# Mutations in a nanobody designed against UPF0122 protein GX754_09155

The target is UPF0122 protein GX754_09155, from Eubacteriales.

Target sequence: MKNVYEIGLLADFYGQLLTRRQYEIIDMYYNNDYSLGEIAEHLGISRQGVYDNLKRGKNLLIGFEKKMGLVEKHLKREYAVKKIMELISELDARDTNSNNREGYRKIVECLESLKED

Starting nanobody: EVQLVESGGGVVQPGGSLRLSCAASGFTLRNYMIYWYRQAAGIERELIAAIRYDGISGYVDSVKGRFTISRDNSENTMYLQMNSLRAEDTGLYYCATADVRTRTAGPDYWGQGTLVTVSS

The two are predicted to dock like this:
């Protein structure tokens, strides 16, 4: 069973594939907690128009992830880095050899560079 | 001034391989999402592969395991390696890019397309 991701996260990965109007509405609703009425007032369109754009935009984002899996791969990479950092911390805490501890520091630096944007 | 130029298309037998290139000029690819699309005759263009600026890549099921998208920021070029080609892979292949820092609809730049024909 595939994981269902938050729409805001999907928009961070796939928002460039949406229309500008779809992205604006998705961002206001899911990331900024605007109501349908507030979005409609802000954009000068009907509440039904807002709802229709949300539905289409949401379905597109979900479909892109079903096809491409970029979010899934990102989260797997993030989890793997976290687990490796935890293992290194455990080794560092128990190891008194100064050469080994310098190696652990270098590994941590490498892992930190992977978290860079 | 700003261009994406695809190359590497051609005629190939089923089971063969091709490597498509997409060279960017007038801008630097480093912070861009990179997409490959294909378009068979009479059909709308479909997204088949994407690679993020951080190297995470994804593929649709029909090409997964056979195609590899990559980027070479030092050459300002992106690639699509296509292996185990099939007749249904025939079509025009387009590269496209989008700047991750802008919240604009669709890719910012498109190439002209390069033709791949897999003869059956």
């Amino acid at each position: 069973m595939k994981n269902v991701y938050e729409i805001g996260l999907l928009a961070d990965f796939y928002g460039q594939l949406l229309t500008r109007r779809q992205y604006e509405i998705i961002d206001m609703y899911y990331n900024n907690d605007y109501s349908l009425g507030e979005i409609a007032e802000h954009l000068g369109i009907s509440r039904q128009g807002v709802y229709d754009n949300l539905k289409r935009g949401k379905n597109l984002l979900i479909g892109f992830e079903k096809k491409m899996g970029l979010v899934e791969k990102h989260l797997k990479r993030e989890y793997a880095v976290k687990k490796i950092m935890e293992l290194i911390s455990e080794l560092d805490a128990r190891d008194t050899n100064s050469n080994n501890r310098e190696g652990y520091r270098k590994i941590v630096e490498c892992l930190e560079s992977l978290k860079e944007d | 001034e700003v261009q994406l130029v695809e190359s590497g298309g051609g005629v190939v037998q089923p089971g063969g391989s091709l490597r498509l290139s997409c060279a960017a000029s007038g801008f630097t690819l480093r912070n861009y999402m990179i997409y490959w699309y294909r378009q068979a005759a009479g059909i709308e263009r479909e997204l088949i592969a994407a690679i993020r600026y951080d190297g995470i890549s994804g593929y649709v099921d029909s090409v997964k395991g056979r195609f590899t998208i990559s980027r070479d920021n030092s050459e300002n070029t992106m690639y699509l390696q296509m292996n185990s080609l099939r007749a249904e892979d025939t079509g025009l292949y387009y590269c496209a890019t989008a700047d991750v820092r802008t919240r604009t609809a669709g890719p910012d730049y498109w190439g002209q397309g390069t033709l791949v024909t897999v003869s059956s």

All structures and outcomes here are computed predictions rather than measurements, and real binding may differ.

## Tyr35Arg

When Tyr35Arg is introduced into the nanobody, the predicted complex is weaker. Tyr35, in CDR1, rests against target Leu17, and a charged side chain is probably a poor partner for that leucine. The mutant cannot be placed reliably on the target, and the starting sequence remains the working design.

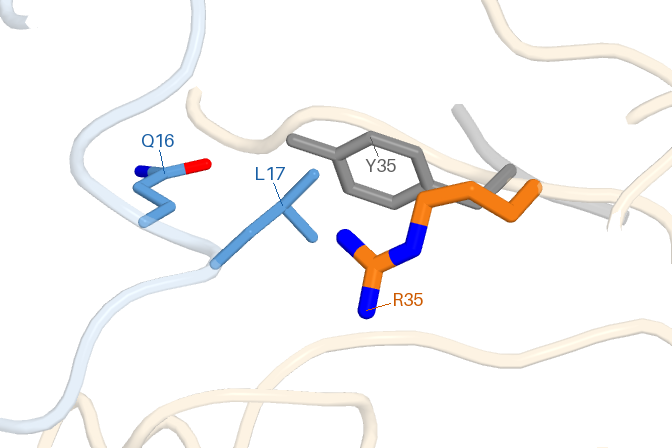
Tyr35Arg beside target Gln16 and Leu17, with the old side chain gray, the new one orange and target residues blue. The close-ups each come from a single predicted structure, whose polar contacts are dashed; the text counts only contacts that most of the models share.

## Gly55Ser

Relative to the working design, Gly55Ser leaves the modelled association about the same. Neither residue makes a lasting target contact from this CDR2 position. Nearby, binder Tyr53 stops packing against target Asp117 at no evident cost. The mutation is not kept.

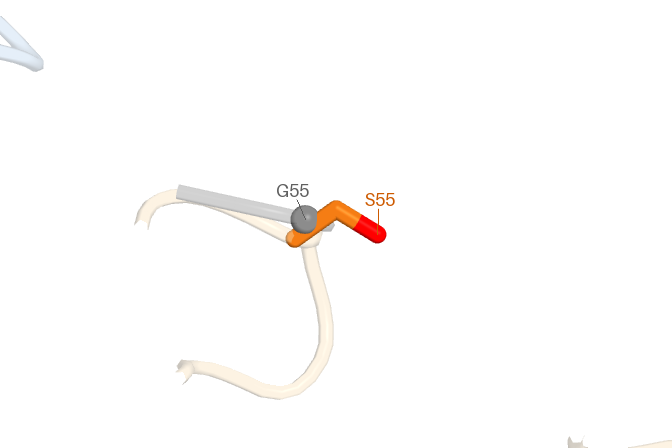
Gly55Ser, with no target residue close enough to be drawn.

## Thr104Trp

With Thr104Trp, predicted binding stays roughly where it was. In CDR3, threonine grazes target Gly15 and Gln16, whereas tryptophan lies against target Arg20 and Tyr23. Binder Ala105 gains a backbone hydrogen bond with target Leu18 but loses its packing against target Arg20, as binder Tyr53 does against target Asp117. Gains and losses may cancel, and Thr104 stays.

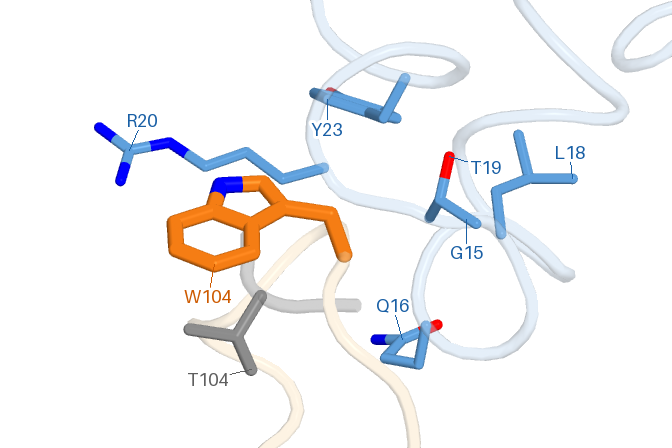
Thr104Trp with target Gly15, Gln16, Arg20 and Tyr23.

## Tyr35Phe + Arg52Val

When Tyr35Phe + Arg52Val is introduced, the computed complex is far weaker. The original residues touch target Leu17 and Phe13, respectively. One mutation removes a hydroxyl and the other a long, charged side chain, but the mutant has no dependable placement and their effects cannot be separated here. Both are discarded.

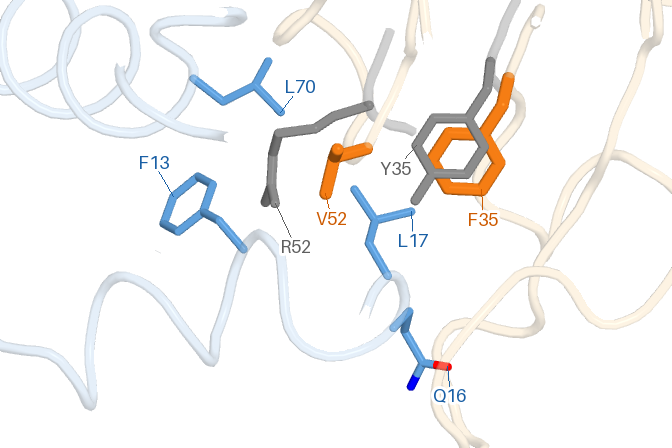
Tyr35Phe + Arg52Val with target Phe13, Gln16, Leu17 and Leu70.

## Val100Gln

Compared with the working design, Val100Gln does not appreciably alter the predicted association. Glutamine, like valine, only brushes target Gln16 from CDR3. Hydrogen bonds appear between binder Tyr53 and the target Asp117 backbone, and between the binder Thr102 backbone and target Gln16, without evident benefit. Val100 is retained.

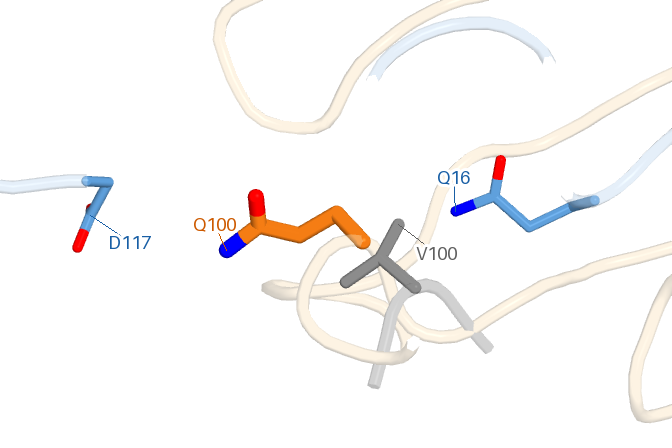
Val100Gln with target Gln16 and Asp117.

## Asp54Tyr + Ile56Trp

As for Asp54Tyr + Ile56Trp, expected binding gets much worse. In CDR2, Asp54 forms a salt bridge and a backbone hydrogen bond with target Arg77, while Ile56 nestles among target Leu70, Lys73, His74 and Arg77. The lost charge or the bulk of two aromatic groups could be responsible, though the mutant's position is too uncertain to tell. Neither is kept.

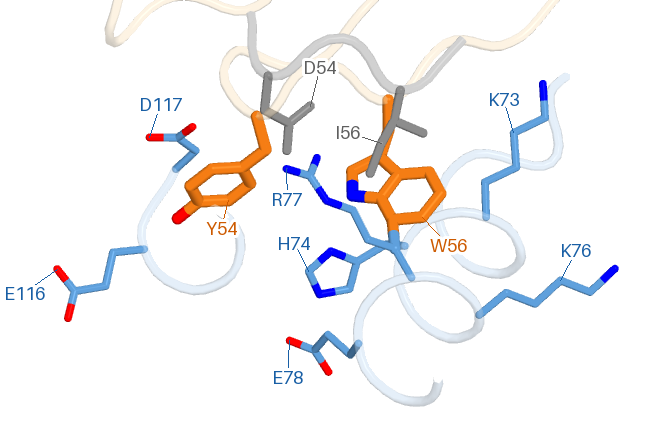
Asp54Tyr + Ile56Trp with target residues including Lys73, His74 and Arg77.

## Gly55Val

When Gly55Val is introduced, the modelled complex is weaker. Gly55 has no persistent target contact and the mutant cannot be positioned with confidence, so contacts offer no explanation. Since serine is tolerated, the loop may have trouble with valine's branched side chain. Glycine stays.

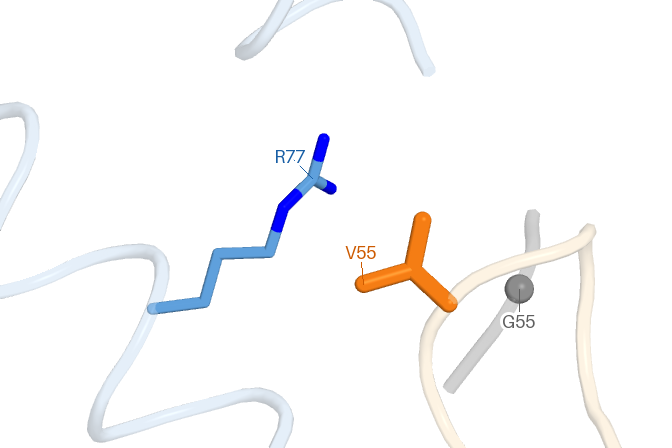
Gly55Val with target Arg77.

## Ala105Gly

Relative to the working design, Ala105Gly strengthens the predicted association. Alanine leans on target Thr19 and Arg20, whereas glycine skims the target from Gln16 to Thr19. Lighter contact does not itself explain the gain, but losing the methyl group may let the CDR3 backbone settle along this stretch. The mutant becomes the working design.

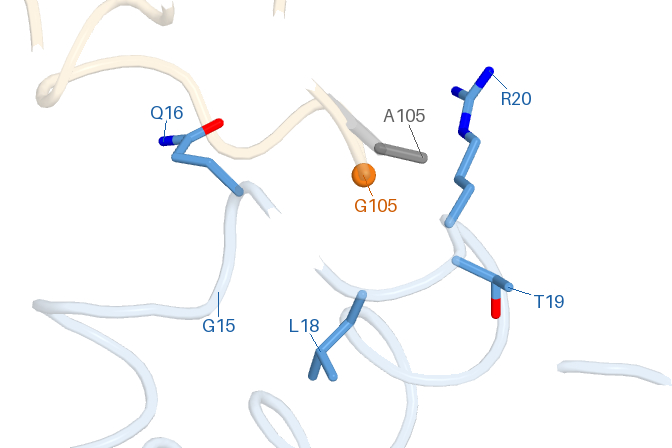
Ala105Gly with target Gly15, Gln16, Leu18, Thr19 and Arg20.

## Met33Asn + Val100Ala

With Met33Asn + Val100Ala, computed binding gets better. In CDR1, methionine's marginal contacts with target Phe13 and Leu70 give way to a hydrogen bond from asparagine to target Gln16, which position 100 still only brushes. Binder Tyr35 also gains a hydrogen bond to that glutamine, and binder Gly106 pairs backbone to backbone with target Leu18.

Amides can both donate and accept hydrogen bonds, making asparagine a plausible partner for glutamine, but neither mutation is tested alone. Both are carried forward.

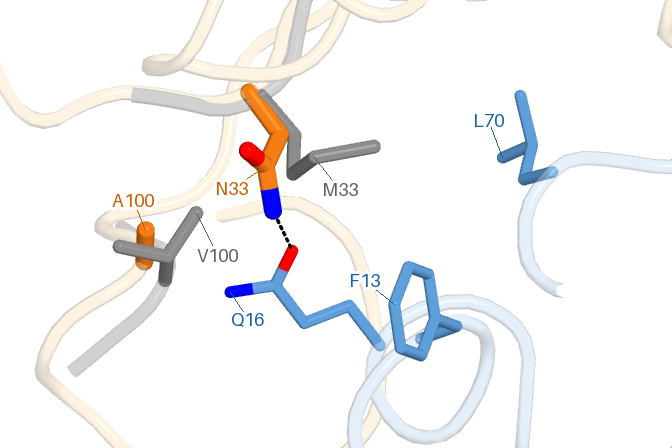
Met33Asn + Val100Ala with target Phe13, Gln16 and Leu70.

## Asp54Arg + Ala98His

When Asp54Arg + Ala98His is introduced, the predicted complex is weaker. Binder residue 54 leaves target Arg77, perhaps through charge repulsion, for target Glu116 and the Ser113 backbone. In CDR3, His98 adds a hydrogen bond to target Gln16, but the neighboring Asp99 backbone loses its own. New salt bridges from binder Arg52 and Arg103 to target Glu116 and Asp27, respectively, do not compensate. Either mutation could be responsible, and both are dropped.

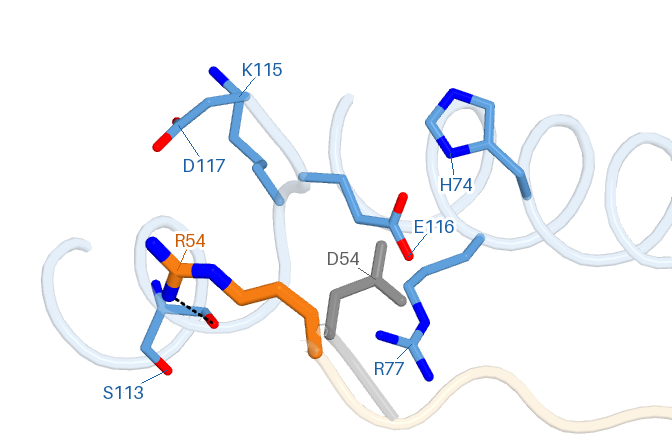
Asp54Arg with target residues including Arg77, Ser113 and Glu116.

## Gly105Ile

Against the working design, Gly105Ile greatly weakens the modelled association. Glycine's light, widespread contacts are replaced by packing against target Arg20, and binder Gly106 loses its backbone hydrogen bond with target Leu18. The branched side chain probably props the loop away from the surface. Gly105 is retained.

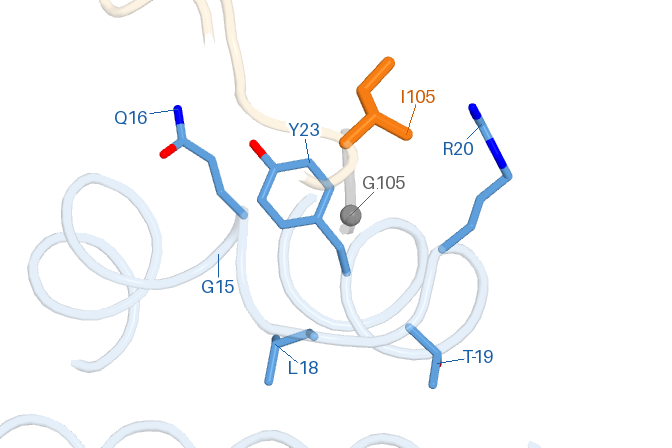
Gly105Ile with target Leu18, Thr19, Arg20 and Tyr23.

## Asp54Ser

In the case of Asp54Ser, expected binding stays about where it was. Serine gives up aspartate's contacts with target Arg77 and hydrogen-bonds to target Asp117. Binder Arg52 gains a salt bridge with that same residue and a hydrogen bond to the target Phe13 backbone, which may offset the loss. Asp54 remains.

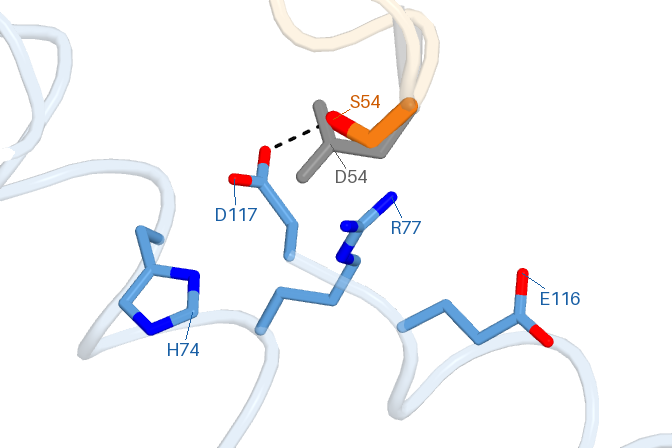
Asp54Ser with target His74, Arg77, Glu116 and Asp117.

## Gly58His

When Gly58His is introduced, the computed complex is far weaker. This CDR2 glycine lies just within reach of target Met68, Leu70 and Lys73. There may be no room for an imidazole ring, although the mutant yields no trustworthy arrangement to confirm this. The mutation is set aside.

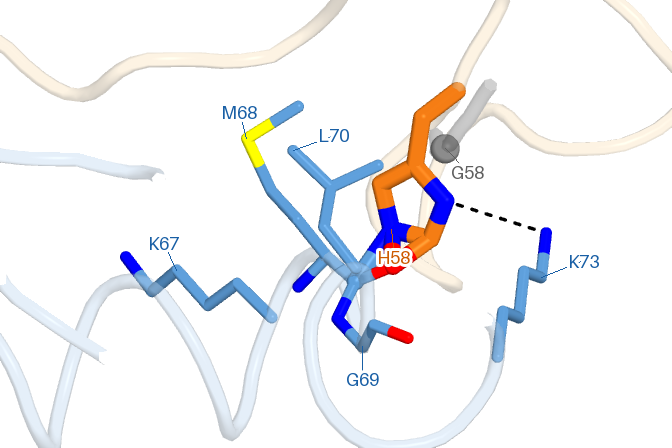
Gly58His with target Met68, Gly69, Leu70 and Lys73.

## Ala98Ser + Gly105Tyr

Relative to the working design, Ala98Ser + Gly105Tyr sharply weakens the predicted association. Serine adds a hydrogen bond to target Gln16, and tyrosine presses against target Thr19 and Arg20. However, binder Asn33 loses its bond to target Gln16, while binder Tyr35 and Asp54 lose their packing against target Leu17 and Arg77, respectively. Crowding at position 105 would agree with the isoleucine result, but serine may contribute. Neither is kept.

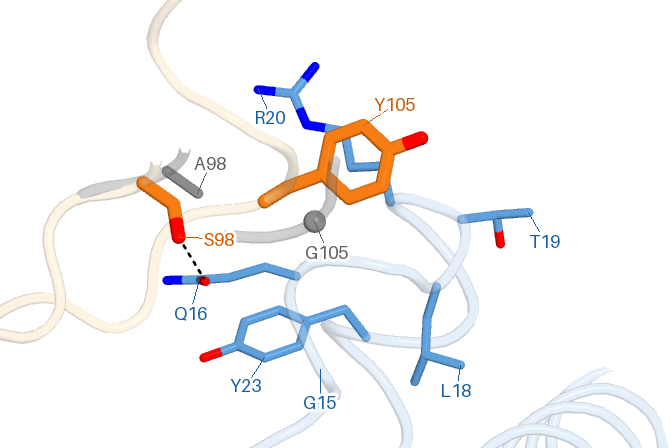
Ala98Ser + Gly105Tyr with target Gln16, Thr19, Arg20 and Tyr23.

## Pro107Leu

With Pro107Leu, modelled binding gets better. Proline scarcely reaches target Gln16, whereas leucine fits against both that residue and target Leu17. The longer nonpolar side chain in CDR3 probably buries more surface, outweighing the lost packing between binder Asp54 and target Arg77. Leu107 joins the working design.

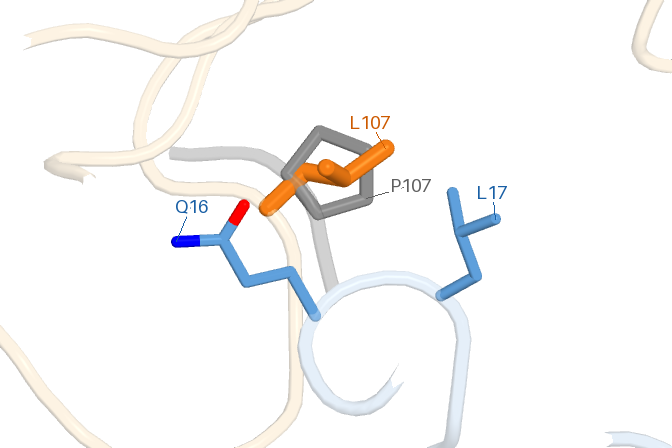
Pro107Leu with target Gln16 and Leu17.

## Arg52Val

When Arg52Val is introduced alone, the predicted complex is weaker. From CDR2, arginine lies across target Phe13 and Leu70, while valine makes only glancing contact with the leucine. Valine is nonpolar like this patch but seems too short to cover it. Arg52 stays.

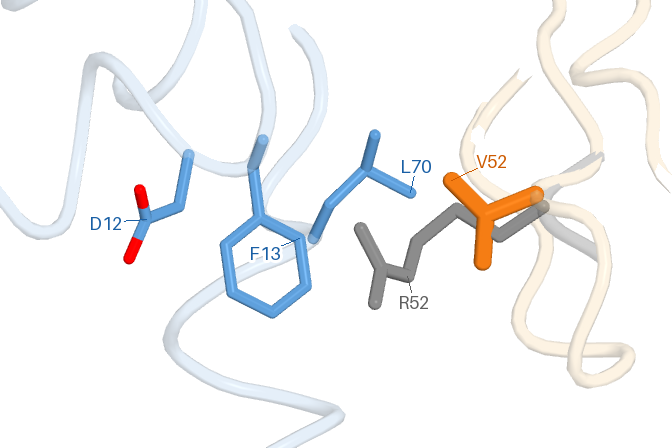
Arg52Val with target Asp12, Phe13 and Leu70.

## The final design

The best design carries Met33Asn + Val100Ala + Ala105Gly + Pro107Leu. It is predicted to bind far better than the starting nanobody, with moderate confidence in the modelled interface.

Final sequence: EVQLVESGGGVVQPGGSLRLSCAASGFTLRNYNIYWYRQAAGIERELIAAIRYDGISGYVDSVKGRFTISRDNSENTMYLQMNSLRAEDTGLYYCATADARTRTGGLDYWGQGTLVTVSS

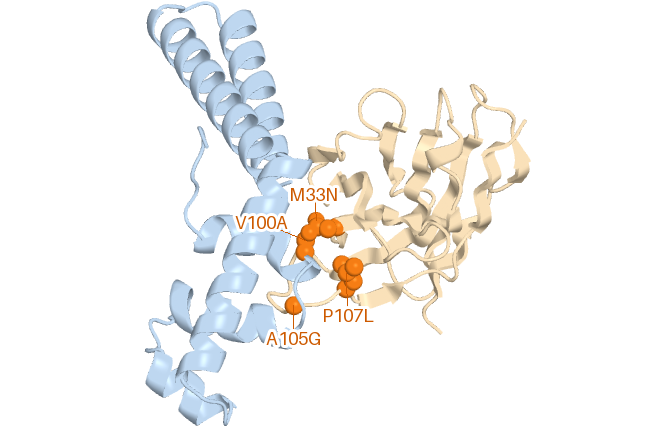
The whole final complex, with the target pale blue, the binder pale orange and side chains that differ from the start as orange spheres.

The predictions favor a binder that closely surrounds target Gln16 and Leu17. Binder Asn33 and Tyr35 offer hydrogen-bonding side chains to the glutamine, small Ala98 sits against it, and the Tyr35 ring and Leu107 cover the leucine. The binder backbone adds bonds from Asp99 to target Gln16 and from Gly106 to target Gln16 and Leu18. Glycine is the preferred residue at binder position 105.

At the target's Phe13 and its helix from Leu70 to Arg77, the predictions favor keeping the starting CDR2: long Arg52, aliphatic Ile56, compact Gly58 and the Ser57 backbone bond to target Lys73. Binder position 54 accepts aspartate or serine, so its salt bridge appears dispensable.

They disfavor bulk at binder positions 58 and 105, valine at 52 or 55, and arginine at 35. Large replacements at 54, 56 and 98 also warrant caution, though these are seen only in double mutants. Extra contacts alone, as with Trp104, do not guarantee better predicted binding.